Interviewer: What is the target?

Designer: A Gfo/Idh/MocA family protein from Weissella cibaria, possibly just one domain. The binder is a nanobody. Structures and binding effects here are computed, with no experimental measurements.

Interviewer: The target sequence is MSLNWGIIGTGTIANEMAASLLAHQQPAMAVTARDQAKLTAFAEQYQIPKTYETVADLFADETIDAVYIATPHNTHFDFIKQALAHHKHVLAEKAITVSNEEYTIVRKLAQDAGLVLLEAMTPVHMPLFKRLRELINQGSLGQIKVINTTFGSHKPYDPKNRFLNLI

The starting nanobody is QVQLQESGGGLVQPGGSLRLSCAASGSISSIKSMGWYRQAPGKQREQVATIFSRGRTRYADSVKGRFTISRDNAKNTVYLQMNSLKPEDTAVYYCNALILDENNDVYVSWGQGTQVTVSS

With each chain numbered sequentially, where is the site?

Designer: It spans the target's helical residues Lys81, Ala85, His86, Leu109, Asp112 and Ala113, and loop residues including Glu62, Asp65 and His87.

Interviewer: What does Asn104Met/Tyr107Ser do in the nanobody's CDR3?

Designer: It brings a large predicted loss, with no reliable pose. Asn104's backbone hydrogen-bonds to target Gln82, while Tyr107 grazes target Leu109. Methionine retains that backbone, so these contacts don't explain the result.

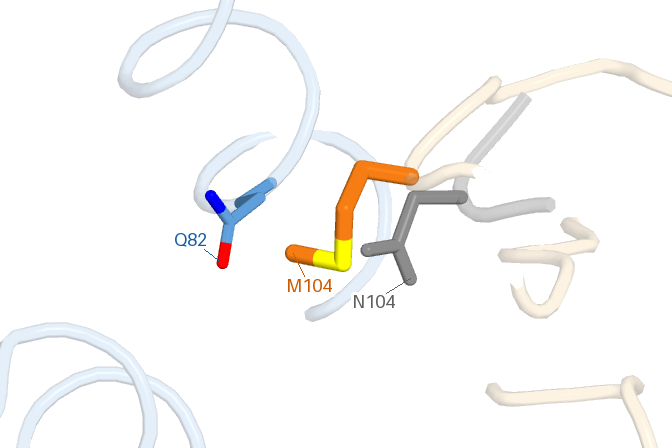
Asn104Met near Gln82, with old side chains gray, new ones orange and target residues blue. Throughout, dashed lines are the polar contacts of just the one model drawn; the description keeps to bonds found in a majority of the models.

Interviewer: And Phe52Val/Arg54Gly, in CDR2?

Designer: Predicted binding is improved, making this the parent sequence. Valine keeps phenylalanine's contact with target His87. Glycine gives up a salt bridge to target Glu62, while binder Lys32 gains contact with target Ala85. Less bulk may let the loop settle better.

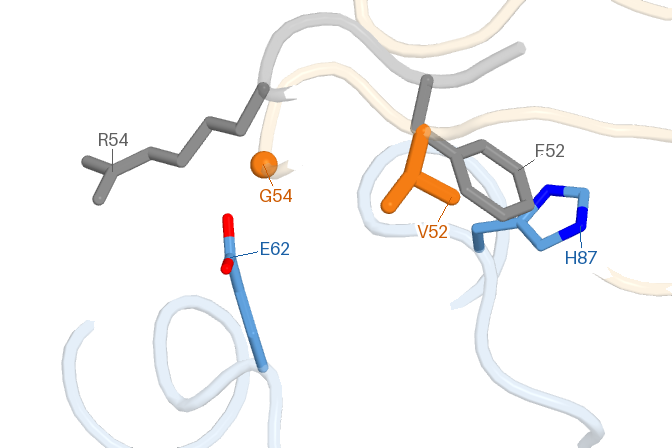
Phe52Val/Arg54Gly beside target Glu62 and His87.

Interviewer: What about Ser33Pro/Arg56Lys?

Designer: Predicted affinity falls. In CDR1, proline rests against target Ala85 and His87, where serine only brushes His87. Lysine preserves arginine's bonds to target Glu62 and Asp65. Binder Leu100 leaves Ala85, but other contacts form, so the cause is unclear.

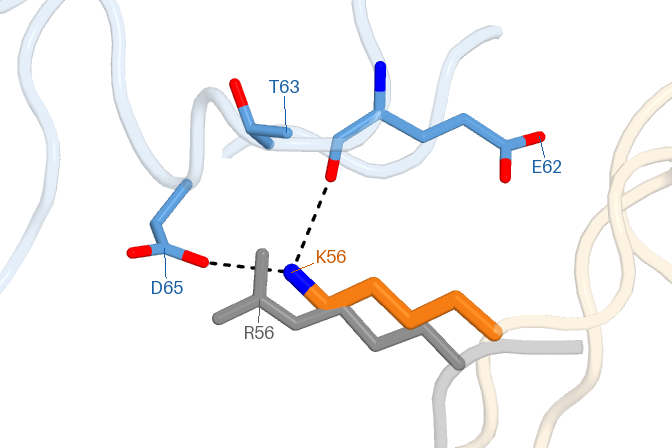
Arg56Lys with target Glu62, Thr63 and Asp65.

Interviewer: How does Ser33Ala/Val52Leu/Arg56Ser/Val106Pro fare?

Designer: It outperforms in silico and becomes the parent sequence. Ala33 still skims target His87, while the longer Leu52 reaches both His87 and Glu62. Ser56 trades the salt bridge with target Asp65 for backbone and side-chain hydrogen bonds to Glu62. Pro106 keeps valine's contacts with target Ala85 and Leu109, and as the pose shifts, binder Asp105 pairs with target Lys81. No single substitution can claim the credit.

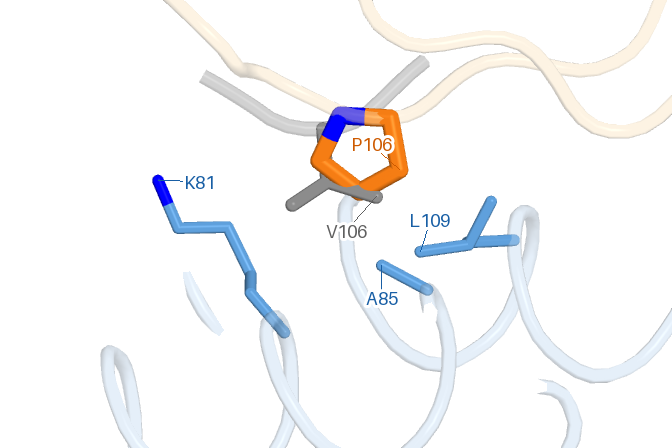
Val106Pro beside target Lys81, Ala85 and Leu109.

Interviewer: What happens with Leu52Phe/Gly54Ser?

Designer: Predicted binding is sharply reduced, and the placement becomes uncertain. In the parent sequence, Leu52 lies against target Glu62 and His87, and Gly54's backbone bonds to Glu62. The starting design accommodates Phe52, but the shifted pose may leave it less room.

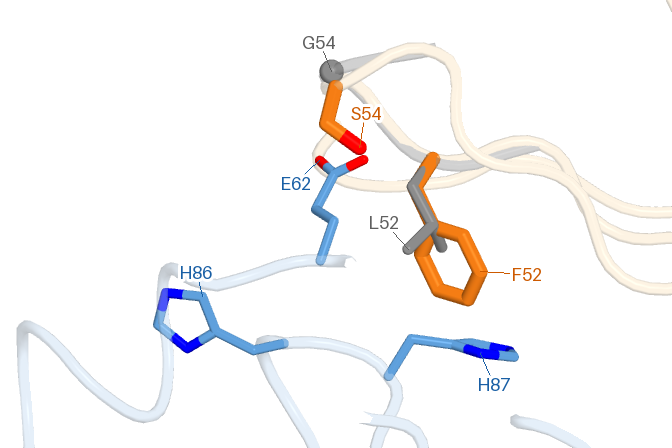
Leu52Phe/Gly54Ser laid onto the earlier pose, with target Glu62, His86 and His87.

Interviewer: And Leu52Gln/Arg58Gly?

Designer: That is computed to be unfavorable. Glutamine keeps leucine's partners, but glycine loses Arg58's salt bridge to target Asp65 and hydrogen bond to the target's Ile64 backbone. Those bonds probably outweigh any relief from removing a positive charge near target Lys88, though glutamine's polarity could also contribute.

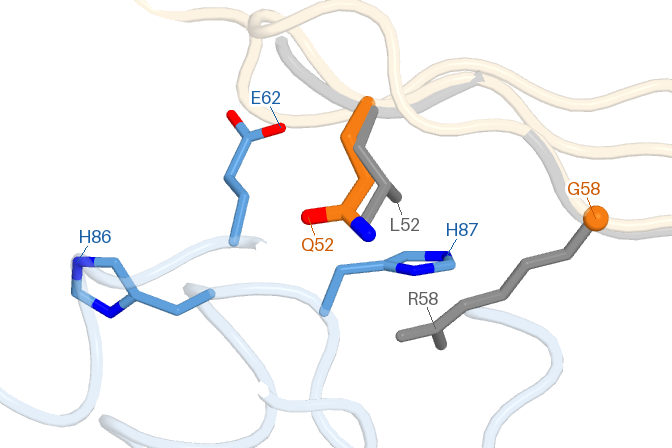
Leu52Gln/Arg58Gly with target Glu62, His86 and His87, the old binder laid onto the new pose.

Interviewer: What of Lys32Arg/Gly54Ser/Ser56Arg/Asn103Ser?

Designer: Predicted binding is essentially unchanged, so the parent sequence stays. Positions 32 and 103 remain peripheral. Ser54 hydrogen-bonds to target Glu62, and Arg56 exchanges serine's close fit there for a backbone bond and a salt bridge to target Asp65. Ser54 is tolerated here, which casts suspicion on phenylalanine in Leu52Phe/Gly54Ser.

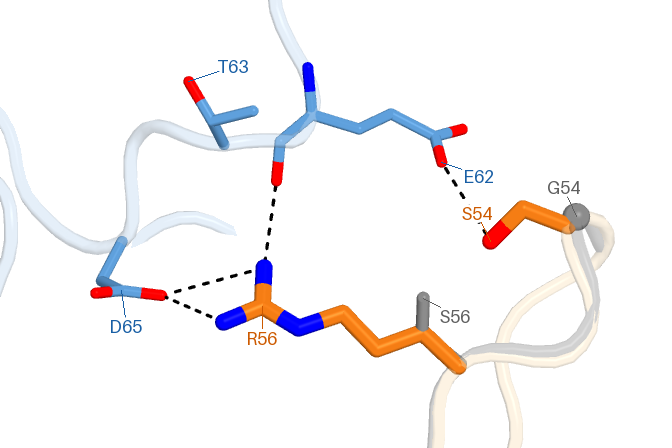
Gly54Ser and Ser56Arg with target Glu62, Thr63 and Asp65, the old binder laid onto the new pose.

Interviewer: How about Ala33Ile/Gly55Ala/Ser56Pro/Pro106Phe?

Designer: Predicted affinity falls steeply, leaving no trustworthy pose. Ala33 and Gly55 have only glancing contacts. Proline lacks both the hydroxyl and the backbone NH that Ser56 can offer target Glu62, and phenylalanine may be too big for Pro106's place against target Ala85 and Leu109.

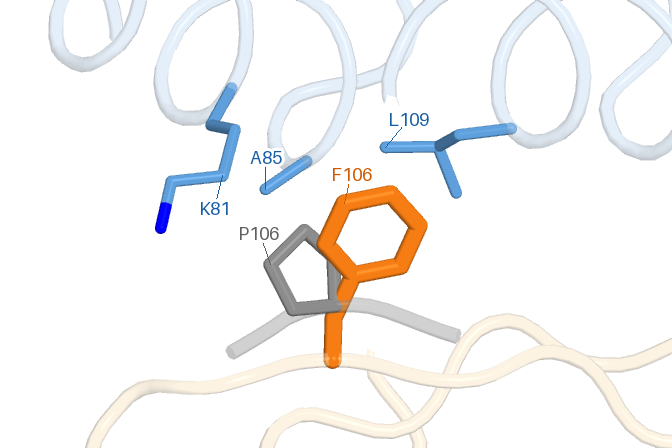
Pro106Phe laid onto the earlier pose, with target Lys81, Ala85 and Leu109.

Interviewer: And Leu52Phe/Gly54Glu/Ser56Tyr/Tyr107Val?

Designer: It underperforms badly in silico, with no dependable placement. Leu52, Gly54 and Ser56 all meet target Glu62, so two aromatic rings and a negative charge could crowd and repel it. Tyr107 has just a light contact with target Leu109 to lose.

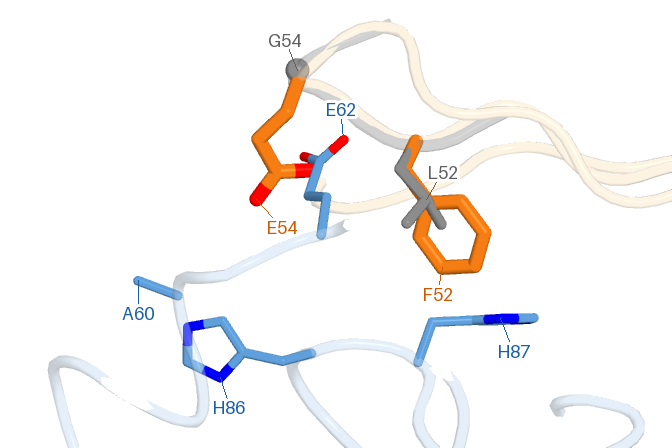
Leu52Phe and Gly54Glu laid onto the earlier pose, with target Ala60, Glu62, His86 and His87.

Interviewer: What does Leu52Ile/Ser53Ala do?

Designer: There is no clear predicted change, and it isn't adopted. Isoleucine keeps target His87 but leaves Glu62, as does Ala53, and binder Ser56 loosens its hold there. A regained bond from binder Tyr37 to the target's Asp112 backbone may compensate.

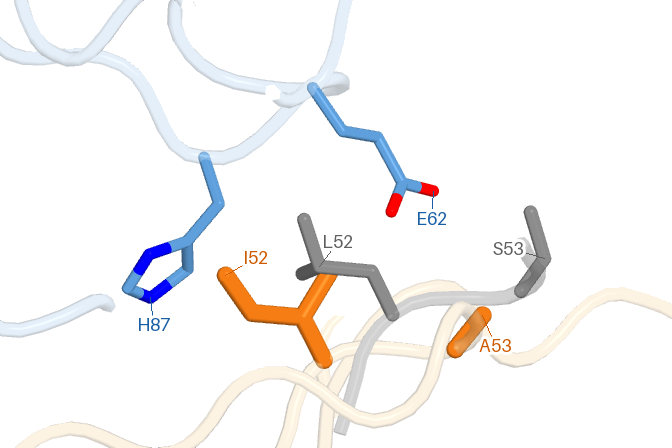
Leu52Ile/Ser53Ala near target Glu62 and His87.

Interviewer: And Arg58Pro/Val108Ser?

Designer: The pair is computed to be strongly unfavorable, and its pose is unresolved. Proline cannot reproduce Arg58's bonds to target Ile64 and Asp65 and may distort the strand. Serine offers less nonpolar surface than Val108 for covering target Asp112 and Ala113.

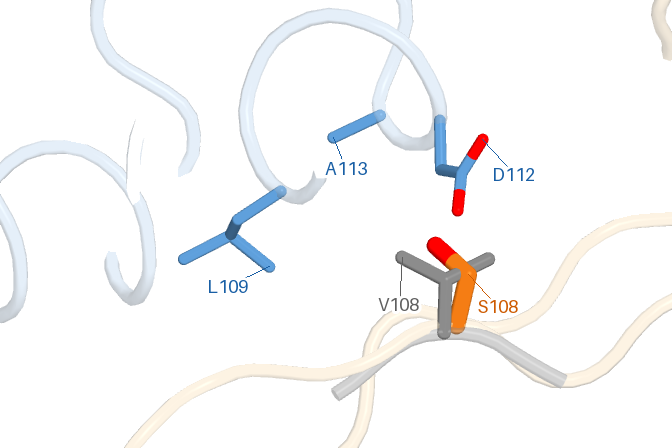
Val108Ser laid onto the earlier pose, with target Leu109, Asp112 and Ala113.

Interviewer: What about Lys32Met/Leu98Ile?

Designer: Predicted affinity rises, giving a new parent sequence. Methionine settles against target His86, which lysine only brushes. In CDR3, Ile98 keeps target Ala85 and exchanges His87 for Ala113, while binder Thr50 gains a hydrogen bond to His87. The branched side chain may fit these small alanines better.

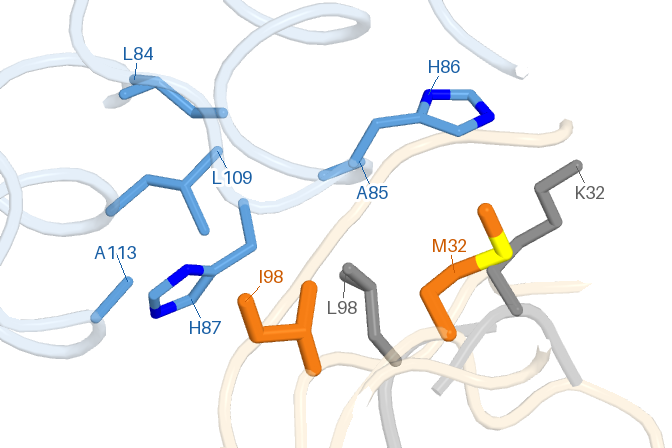
Lys32Met/Leu98Ile among target Leu84, Ala85, His86, His87, Leu109 and Ala113.

Interviewer: How does Gly55Arg/Ile98Leu/Asp105Trp/Pro106Trp compare?

Designer: It shows a major predicted loss, without a credible pose. Trp105 cannot form aspartate's salt bridge to target Lys81, and Trp106 may crowd target Ala85 and Leu109. Arg55 adds bulk near target Glu62. Leu98, present in earlier parents, is an unlikely sole cause.

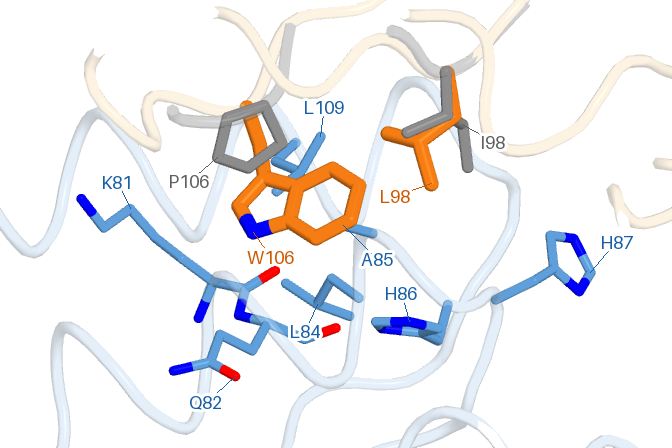
Ile98Leu and Pro106Trp laid onto the earlier pose, with target residues including Lys81, Ala85 and Leu109.

Interviewer: And Met32Asn/Ser53Lys?

Designer: Predicted affinity holds about level, so the parent sequence remains. Asparagine replaces methionine's contact with target His86 by a hydrogen bond to the target's Ala85 backbone. Lys53, like serine, merely skims target Glu62. Both positions seem permissive.

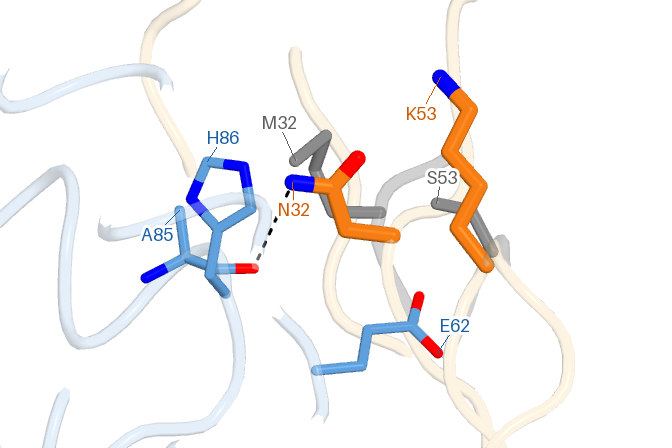
Met32Asn/Ser53Lys near target Glu62, Ala85 and His86.

Interviewer: What happens with Met32Arg/Ser56Arg/Ile98Leu/Asn104Gly?

Designer: Predicted binding is reduced. Arg32 hydrogen-bonds to target His86, Arg56 pairs with target Asp65, and position 104 still has no lasting contact. Leu98 swaps target Ala113 for His87, the pose shifts, and binder Thr50 loses its His87 bond. Both arginines appear in an earlier neutral variant, which hints that Ile98 matters without isolating it.

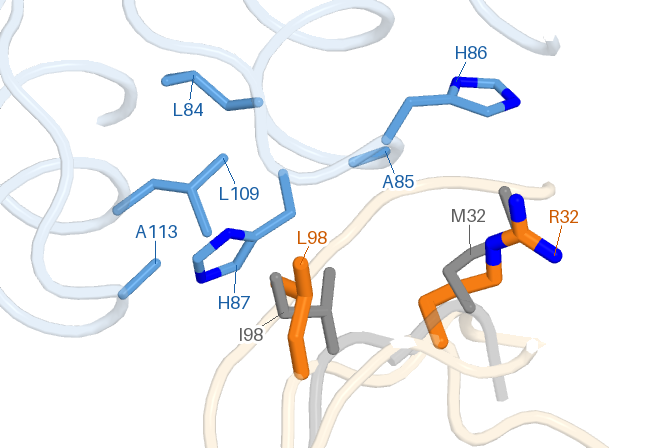
Met32Arg and Ile98Leu among target Leu84, Ala85, His86, His87, Leu109 and Ala113.

Interviewer: Which design comes out best overall?

Designer: The one carrying Lys32Met/Ser33Ala/Phe52Leu/Arg54Gly/Arg56Ser/Leu98Ile/Val106Pro, with a large predicted gain over the start and a confidently modelled interface.

Its sequence is QVQLQESGGGLVQPGGSLRLSCAASGSISSIMAMGWYRQAPGKQREQVATILSGGSTRYADSVKGRFTISRDNAKNTVYLQMNSLKPEDTAVYYCNAIILDENNDPYVSWGQGTQVTVSS

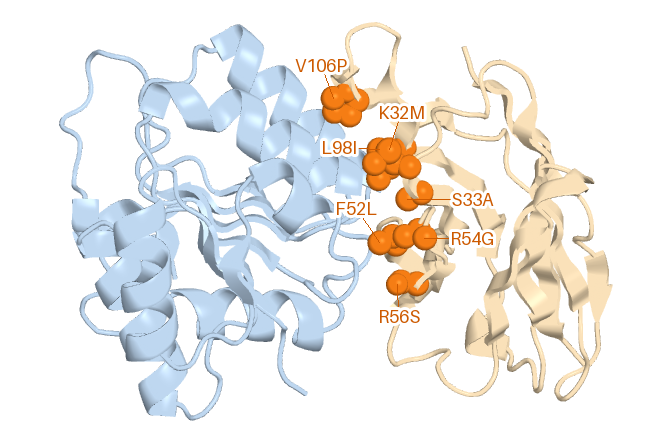
The final complex, target pale blue and binder pale orange, with side chains that differ from the start as orange spheres.

Interviewer: What does this target want from a binder?

Designer: The predictions favor a compact CDR2 around target Glu62: an aliphatic residue at 52 that touches His87, and small hydrogen-bonding residues such as Gly54 and Ser56. Binder Arg58 pairs with target Asp65, and Thr50 bonds to His87.

Along the helices, they favor modest nonpolar side chains, with binder Ile98, Pro106 and Val108 covering target Ala85, Leu109, Asp112 and Ala113. Binder Asp105 answers target Lys81, while Tyr37, Asn96 and Trp110 hold the Asp112 and Ala113 patch. Positions 32 and 53 allow more variety.

They disfavor variants with aromatics at 52, 56, 105 or 106, proline at 56 or 58, or no Arg58. Since substitutions always come in groups, each individual preference remains an inference.